Substitutions in a nanobody designed against bacterial ribosomal protein bS20

The target is the bacterial small ribosomal subunit protein bS20: MPHHKSAEKRVKTNEQRRQRNVAAKSRLRHALKTVRGATTRAQAEAAYREAVSVLDRTASKGIIKRETADRHKARLALFCQKLPS

The starting nanobody, numbered sequentially along its chain, is: QVQLQESGGGLVQAGGSLRLSCAASGRPLSDLIIAWFRQTPGKEREFVAAIDAKFGLTLYADSVKGRLTISRGNAKNTVSLQMNVLKPDDTAVYYCAAEDPDDILDEAYWGQGTQVTVSS

All structures and binding changes described here are computational predictions, not measurements.

Within the binder, Pro101→Arg in CDR3 leaves predicted affinity about the same. The proline backbone hydrogen-bonds to target Arg36, whereas the arginine backbone bonds to target Arg75, on which binder Ile104 now packs. The new positive charge also lies near target Lys82, so gains and costs may cancel. The starting design remains the current lead.

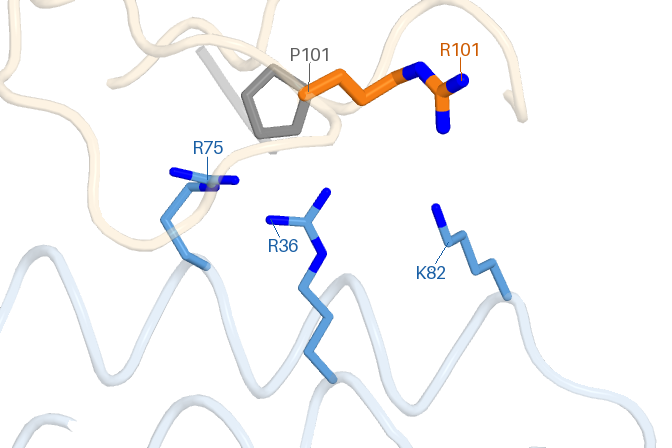
Pro101→Arg with target Arg36, Arg75 and Lys82, showing the old side chain in gray, the new one in orange and target residues in blue. Throughout, dashed lines are the polar contacts of just the one model drawn; a bond that most other predictions lack is treated as absent in the text.

As a result of Ala50→Tyr + Asp102→Glu + Ile104→Met, much predicted affinity is lost. In the current lead, Ala50 of CDR2 grazes target Ala74 and Leu78, while in CDR3 Asp102 brushes target Arg36 and Ile104 packs against it. Tyrosine may be too bulky for its site, but the mutant has no reliable bound model and the three effects cannot be separated.

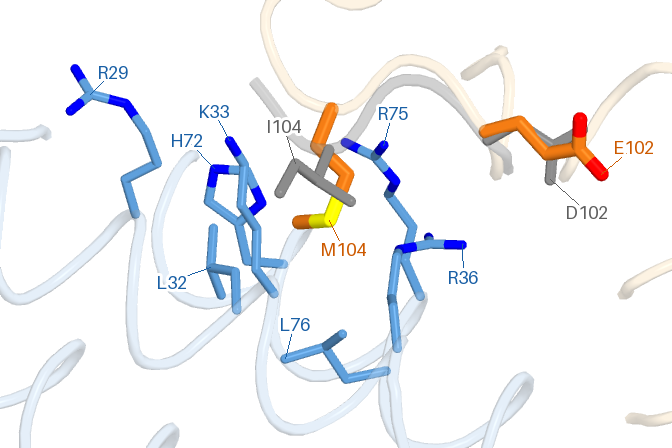
Ile104→Met and Asp102→Glu, overlaid on the earlier pose, near target Arg29, Leu32, Lys33, Arg36 and Arg75.

Leu57→Arg in CDR2 leaves the nanobody a much weaker binder in prediction. Leucine rests against target Gln81 and Lys82, and the mutant cannot be placed with confidence. Repulsion between the arginine and that lysine is a plausible contributor.

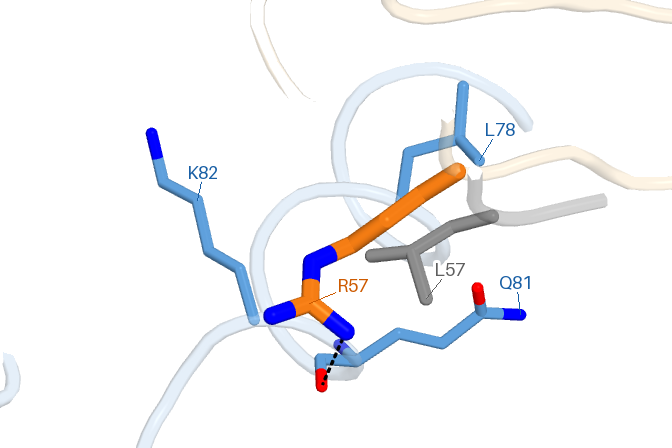
Leu57→Arg with target Leu78, Gln81 and Lys82.

The combination Thr58→Gln + Leu105→Val + Ala108→Gln sharply decreases predicted affinity. Thr58 of CDR2 hydrogen-bonds through its backbone to target Gln81. In CDR3, Leu105 lightly touches target Arg75 and Ala108 packs on target Arg71. No dependable complex emerges for the mutant, so the responsible substitution is unknown.

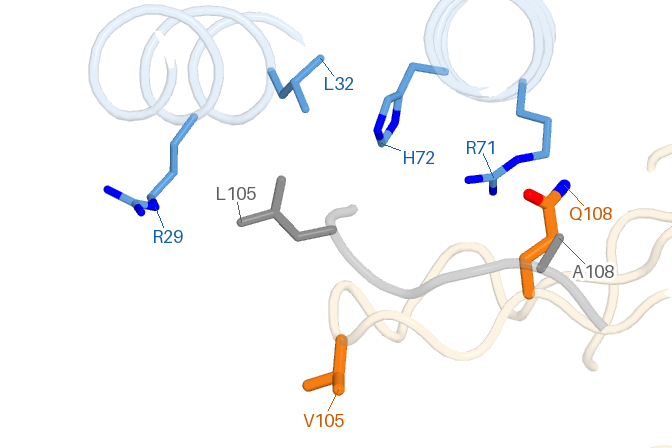
Leu105→Val and Ala108→Gln, overlaid on the earlier pose, with target Arg29, Leu32, Arg71 and His72.

With Ile33→Asn + Phe55→Tyr + Pro101→Ala, a large loss of affinity is predicted. Ile33 of CDR1 packs on target Arg75 and Leu78, Phe55 of CDR2 lies against target Lys82, and the Pro101 backbone bonds to target Arg36. The substitutions make two packing residues more polar and free the CDR3 backbone. Any of these could matter, and the mutant's placement is too uncertain to say which.

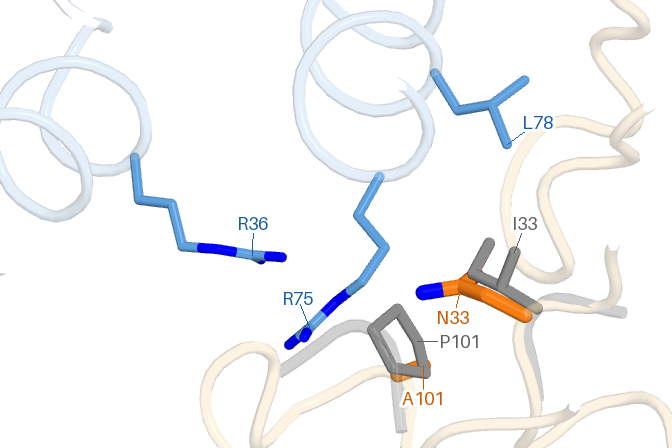
Ile33→Asn and Pro101→Ala, overlaid on the earlier pose, with target Arg36, Arg75 and Leu78.

Leu57→Met yields a far weaker predicted binder. Methionine packs on target Gln81 and Lys82 just as leucine does, so the contacts do not explain the loss. Retaining hydrophobic character is evidently not enough here.

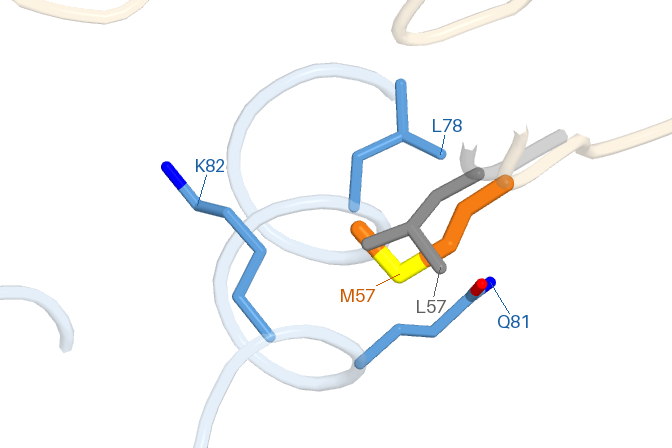
Leu57→Met with target Leu78, Gln81 and Lys82.

Within CDR3, Glu99→Asp increases predicted affinity. Glutamate forms salt bridges with target Arg71 and Arg75 and packs on both. Aspartate, one methylene shorter, keeps the bridges and the packing on Arg75. It may hold the same charge between the arginines with less side-chain freedom to give up on binding. This mutant becomes the current lead.

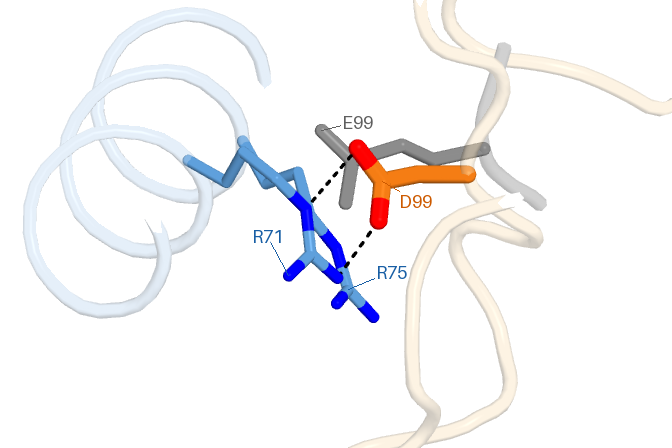
Glu99→Asp with target Arg71 and Arg75.

As a result of Pro101→Arg, now made alongside Asp99, predicted affinity is gained. This time the backbone bond to target Arg36 survives, although the arginine still sits near the like charge of target Lys82. Binder Ile33 gains packing on target Arg75, while binder Asp106 loses a backbone bond to target Arg71. These contacts offer no clear cause, but the contrast with the earlier neutral result suggests that position 101 depends on the surrounding loop. Arg101 joins the current lead.

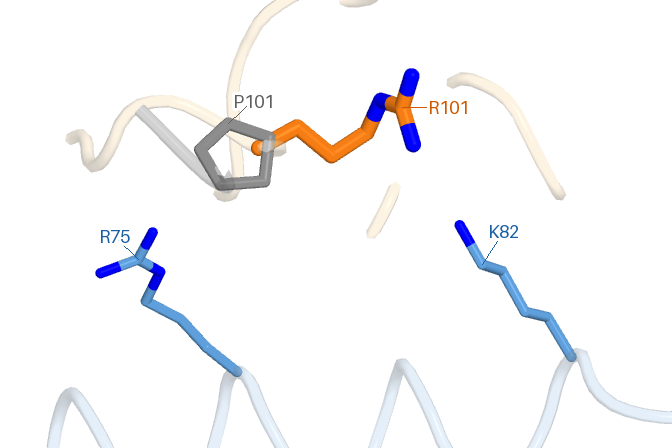
Pro101→Arg with target Arg75 and Lys82.

Ala108→Glu leaves the nanobody an about equally good binder in prediction. Glutamate retains the packing on target Arg71 and both packs on and hydrogen-bonds to target Thr68. The backbones of binder Ala98 and Tyr109 gain bonds to target Arg71, and binder Asp102 forms a salt bridge with target Arg36, while framework Arg45 loses its packing on target Glu67. The new polar contacts may only repay the cost of shedding water. Ala108 stays.

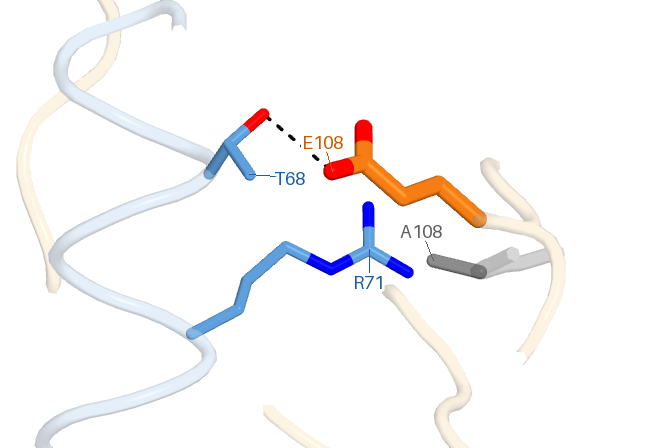
Ala108→Glu with target Thr68 and Arg71.

The Leu105→Phe substitution does not appreciably alter predicted affinity. In the current lead, leucine packs on target Arg29, and the larger ring reaches target Lys33 as well. Extra surface against these flexible side chains seems to add little, and the substitution is not kept.

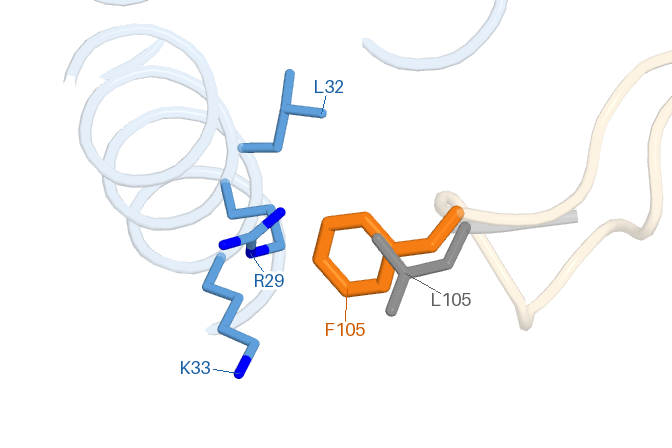
Leu105→Phe with target Arg29, Leu32 and Lys33.

Through Ile33→Asn + Leu59→Phe + Asp100→Ser, predicted affinity is lost. Asn33 only grazes target Arg75 and Leu78, where isoleucine packs. Phe59 in CDR2 covers target Ala74, Ala77 and Leu78 as leucine does. Ser100 in CDR3 lacks the aspartate's backbone bond to target Arg75. Around target Arg71, framework Trp110 loses its packing and binder Asp106 regains a backbone bond. Poorer nonpolar packing is a reasonable explanation, though no single substitution is isolated.

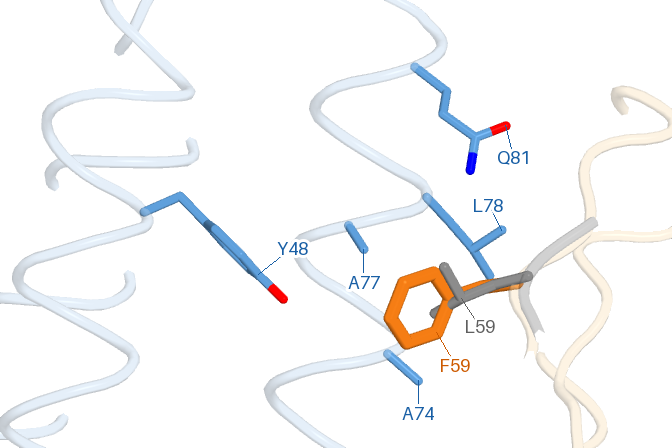
Leu59→Phe with target Tyr48, Ala74, Ala77, Leu78 and Gln81.

Leu57→Ile makes for a weaker predicted binder. Isoleucine keeps the packing on target Gln81 and Lys82 and adds target Leu78, so lost contact is not the explanation. Its branch close to the backbone may suit CDR2 less well.

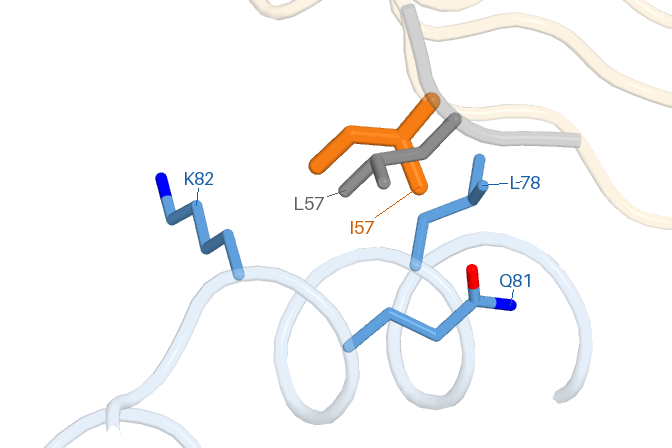
Leu57→Ile with target Leu78, Gln81 and Lys82.

The combination Asp52→Gly + Leu57→Ile + Asp103→Ile greatly decreases predicted affinity. Asp52 of CDR2 has only glancing contact with target Leu78, Leu57 packs on target Gln81 and Lys82, and the Asp103 backbone in CDR3 bonds to target Arg75. The mutant has no trustworthy bound arrangement. Because it fares worse than Ile57 alone, replacing one or both aspartates probably adds to the damage.

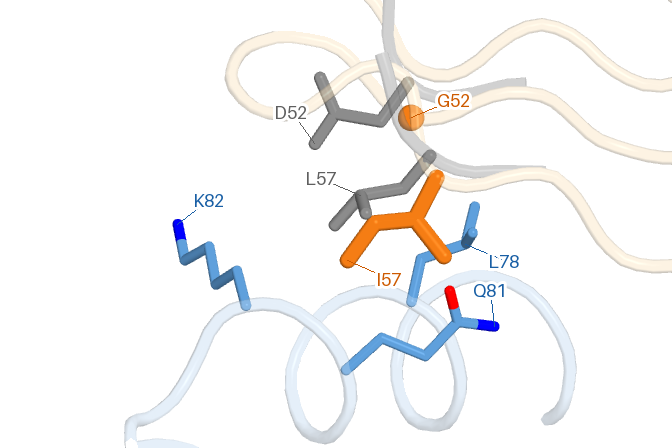
Leu57→Ile and Asp52→Gly, overlaid on the earlier pose, with target Leu78, Gln81 and Lys82.

As a result of Asp102→Asn + Asp103→Ser + Leu105→Ala, affinity is predicted to rise. Asn102 stays marginal, brushing target Arg36, and Ser103 keeps the backbone bond to target Arg75. Ala105 gives up leucine's packing on target Arg29 and bonds to Arg75 through its backbone, while binder Asp100 loses its own such bond. Binder Ile104 now packs on target Arg29 and Lys33, and binder Asp106 on target Thr68. The loop appears to settle into a better fit despite shedding negative charge opposite a basic surface. The credit belongs to the set, and all three substitutions enter the current lead.

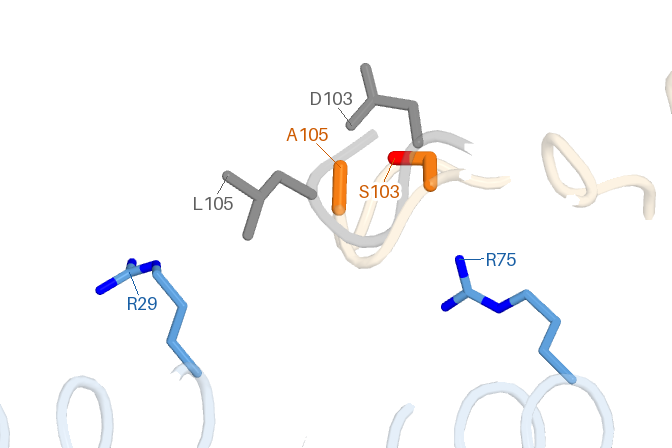
Leu105→Ala and Asp103→Ser with target Arg29 and Arg75.

Asp52→Val leaves a much weaker binder in prediction. Valine packs on target Leu78, which aspartate scarcely reaches, but binder Ile33 loses its packing on the same leucine. Binder Ile104 gains contact with target Arg36. Valine may displace a better partner for Leu78, or aspartate may be needed to shape CDR2. Either would show how a peripheral residue can matter.

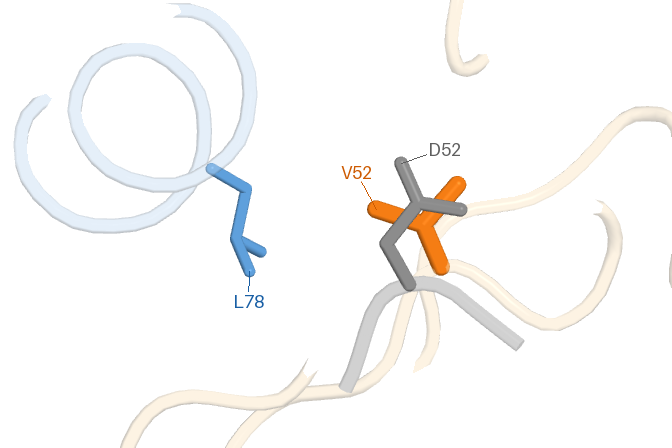
Asp52→Val with target Leu78.

Within the binder, Leu57→Asn makes little difference to predicted affinity. Asparagine still packs on target Lys82 and hydrogen-bonds to target Gln81 and the backbone of target Leu78. In CDR3, Asp106 trades its salt bridge with target Arg71 for one with target Lys25 and gains hydrogen bonds to target Arg71 and His72, while Ile104 leaves target Arg29. Asparagine branches at the same carbon as leucine, unlike arginine, methionine or isoleucine, so shape may count for more than polarity here. Leu57 is retained.

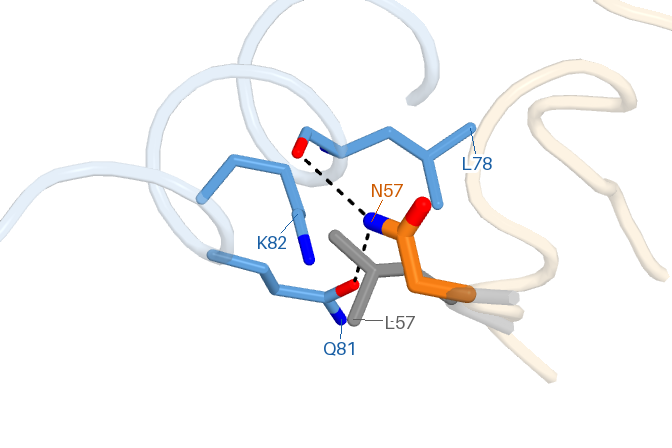
Leu57→Asn with target Leu78, Gln81 and Lys82.

With Ala105→Pro, predicted affinity is lost. Proline lacks alanine's backbone bond to target Arg75 and only skims target Arg71, His72 and Arg75. Binder Asp99 loses its salt bridge with target Arg75, binder Arg101 its backbone bond to target Arg36, and binder Ile33 its packing on target Leu78. A restored backbone bond from binder Asp100 to target Arg75 and packing of binder Ile104 on target His72 do not compensate. The ring probably forces CDR3 into a less suitable conformation.

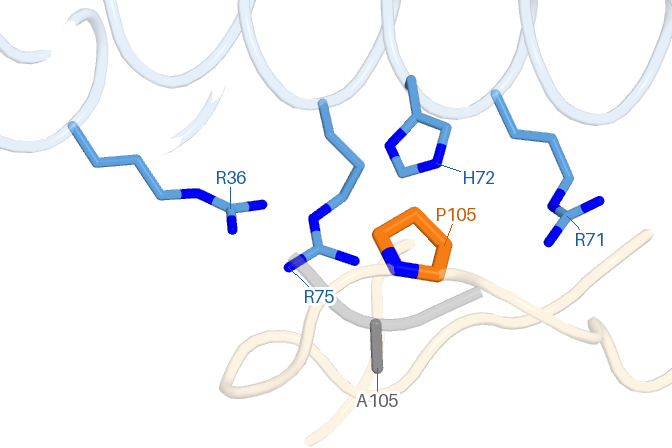
Ala105→Pro with target Arg36, Arg71, His72 and Arg75.

Asp99→Gly produces a far weaker predicted binder. The salt bridges with target Arg71 and Arg75 vanish, glycine makes no steady contact, and the nanobody is modelled in a different orientation. The carboxylate appears to anchor the interface, although glycine may also loosen the loop.

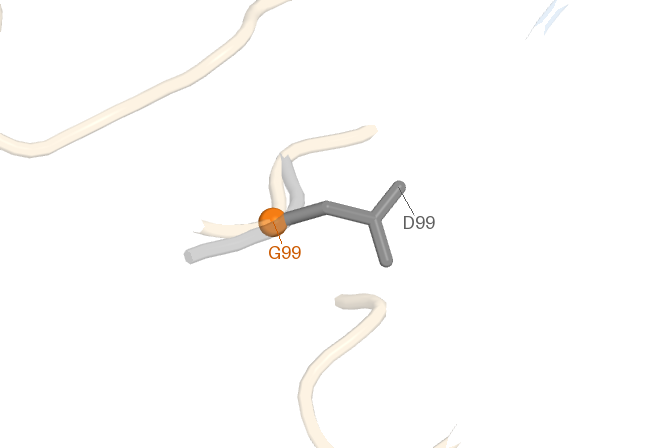
Asp99→Gly, with the earlier binder overlaid on the new pose and no target residue near enough to draw.

The best design overall carries Glu99→Asp + Pro101→Arg + Asp102→Asn + Asp103→Ser + Leu105→Ala, all in CDR3. It has a confidently modelled interface and is predicted to bind far better than the starting nanobody.

Its sequence is: QVQLQESGGGLVQAGGSLRLSCAASGRPLSDLIIAWFRQTPGKEREFVAAIDAKFGLTLYADSVKGRLTISRGNAKNTVSLQMNVLKPDDTAVYYCAADDRNSIADEAYWGQGTQVTVSS

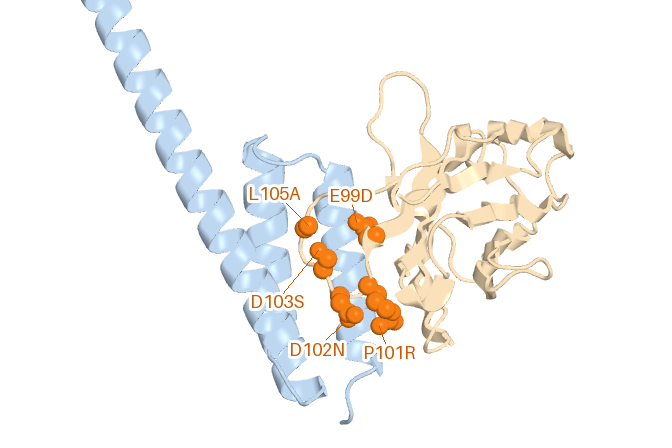
The whole final complex, with the target in pale blue, the binder in pale orange and side chains that differ from the start as orange spheres.

Against this helical, basic surface, the predictions favor an acid at binder position 99, preferably aspartate, paired with target Arg71 and Arg75. They favor a CDR3 whose backbone can bond to target Arg36 and Arg75, as it does with Arg101, Ser103 and Ala105. In that loop, Ile104 packs on target Arg29, Leu32 and Lys33, and Asp106 forms a salt bridge with target Arg71.

Nonpolar side chains supply much of the remaining modelled interface. Binder Ile33 covers target Arg75 and Leu78, Leu59 meets target Ala74 and Ala77, and Phe55 meets target Lys82. Framework Phe37, Phe47 and Trp110, never varied here, lie along the target helix from Glu67 to Ala74. Binder position 57, facing target Gln81 and Lys82, does best with leucine or the similarly shaped asparagine, and position 52 is best left as aspartate.

The predictions disfavor glycine at binder position 99, proline at 105, valine at 52, and arginine, methionine or isoleucine at 57. Extra bulk at 105 or extra charge at 108 brings no clear return. They favor well-placed charge and a well-fitting loop over simply adding acids or contacts.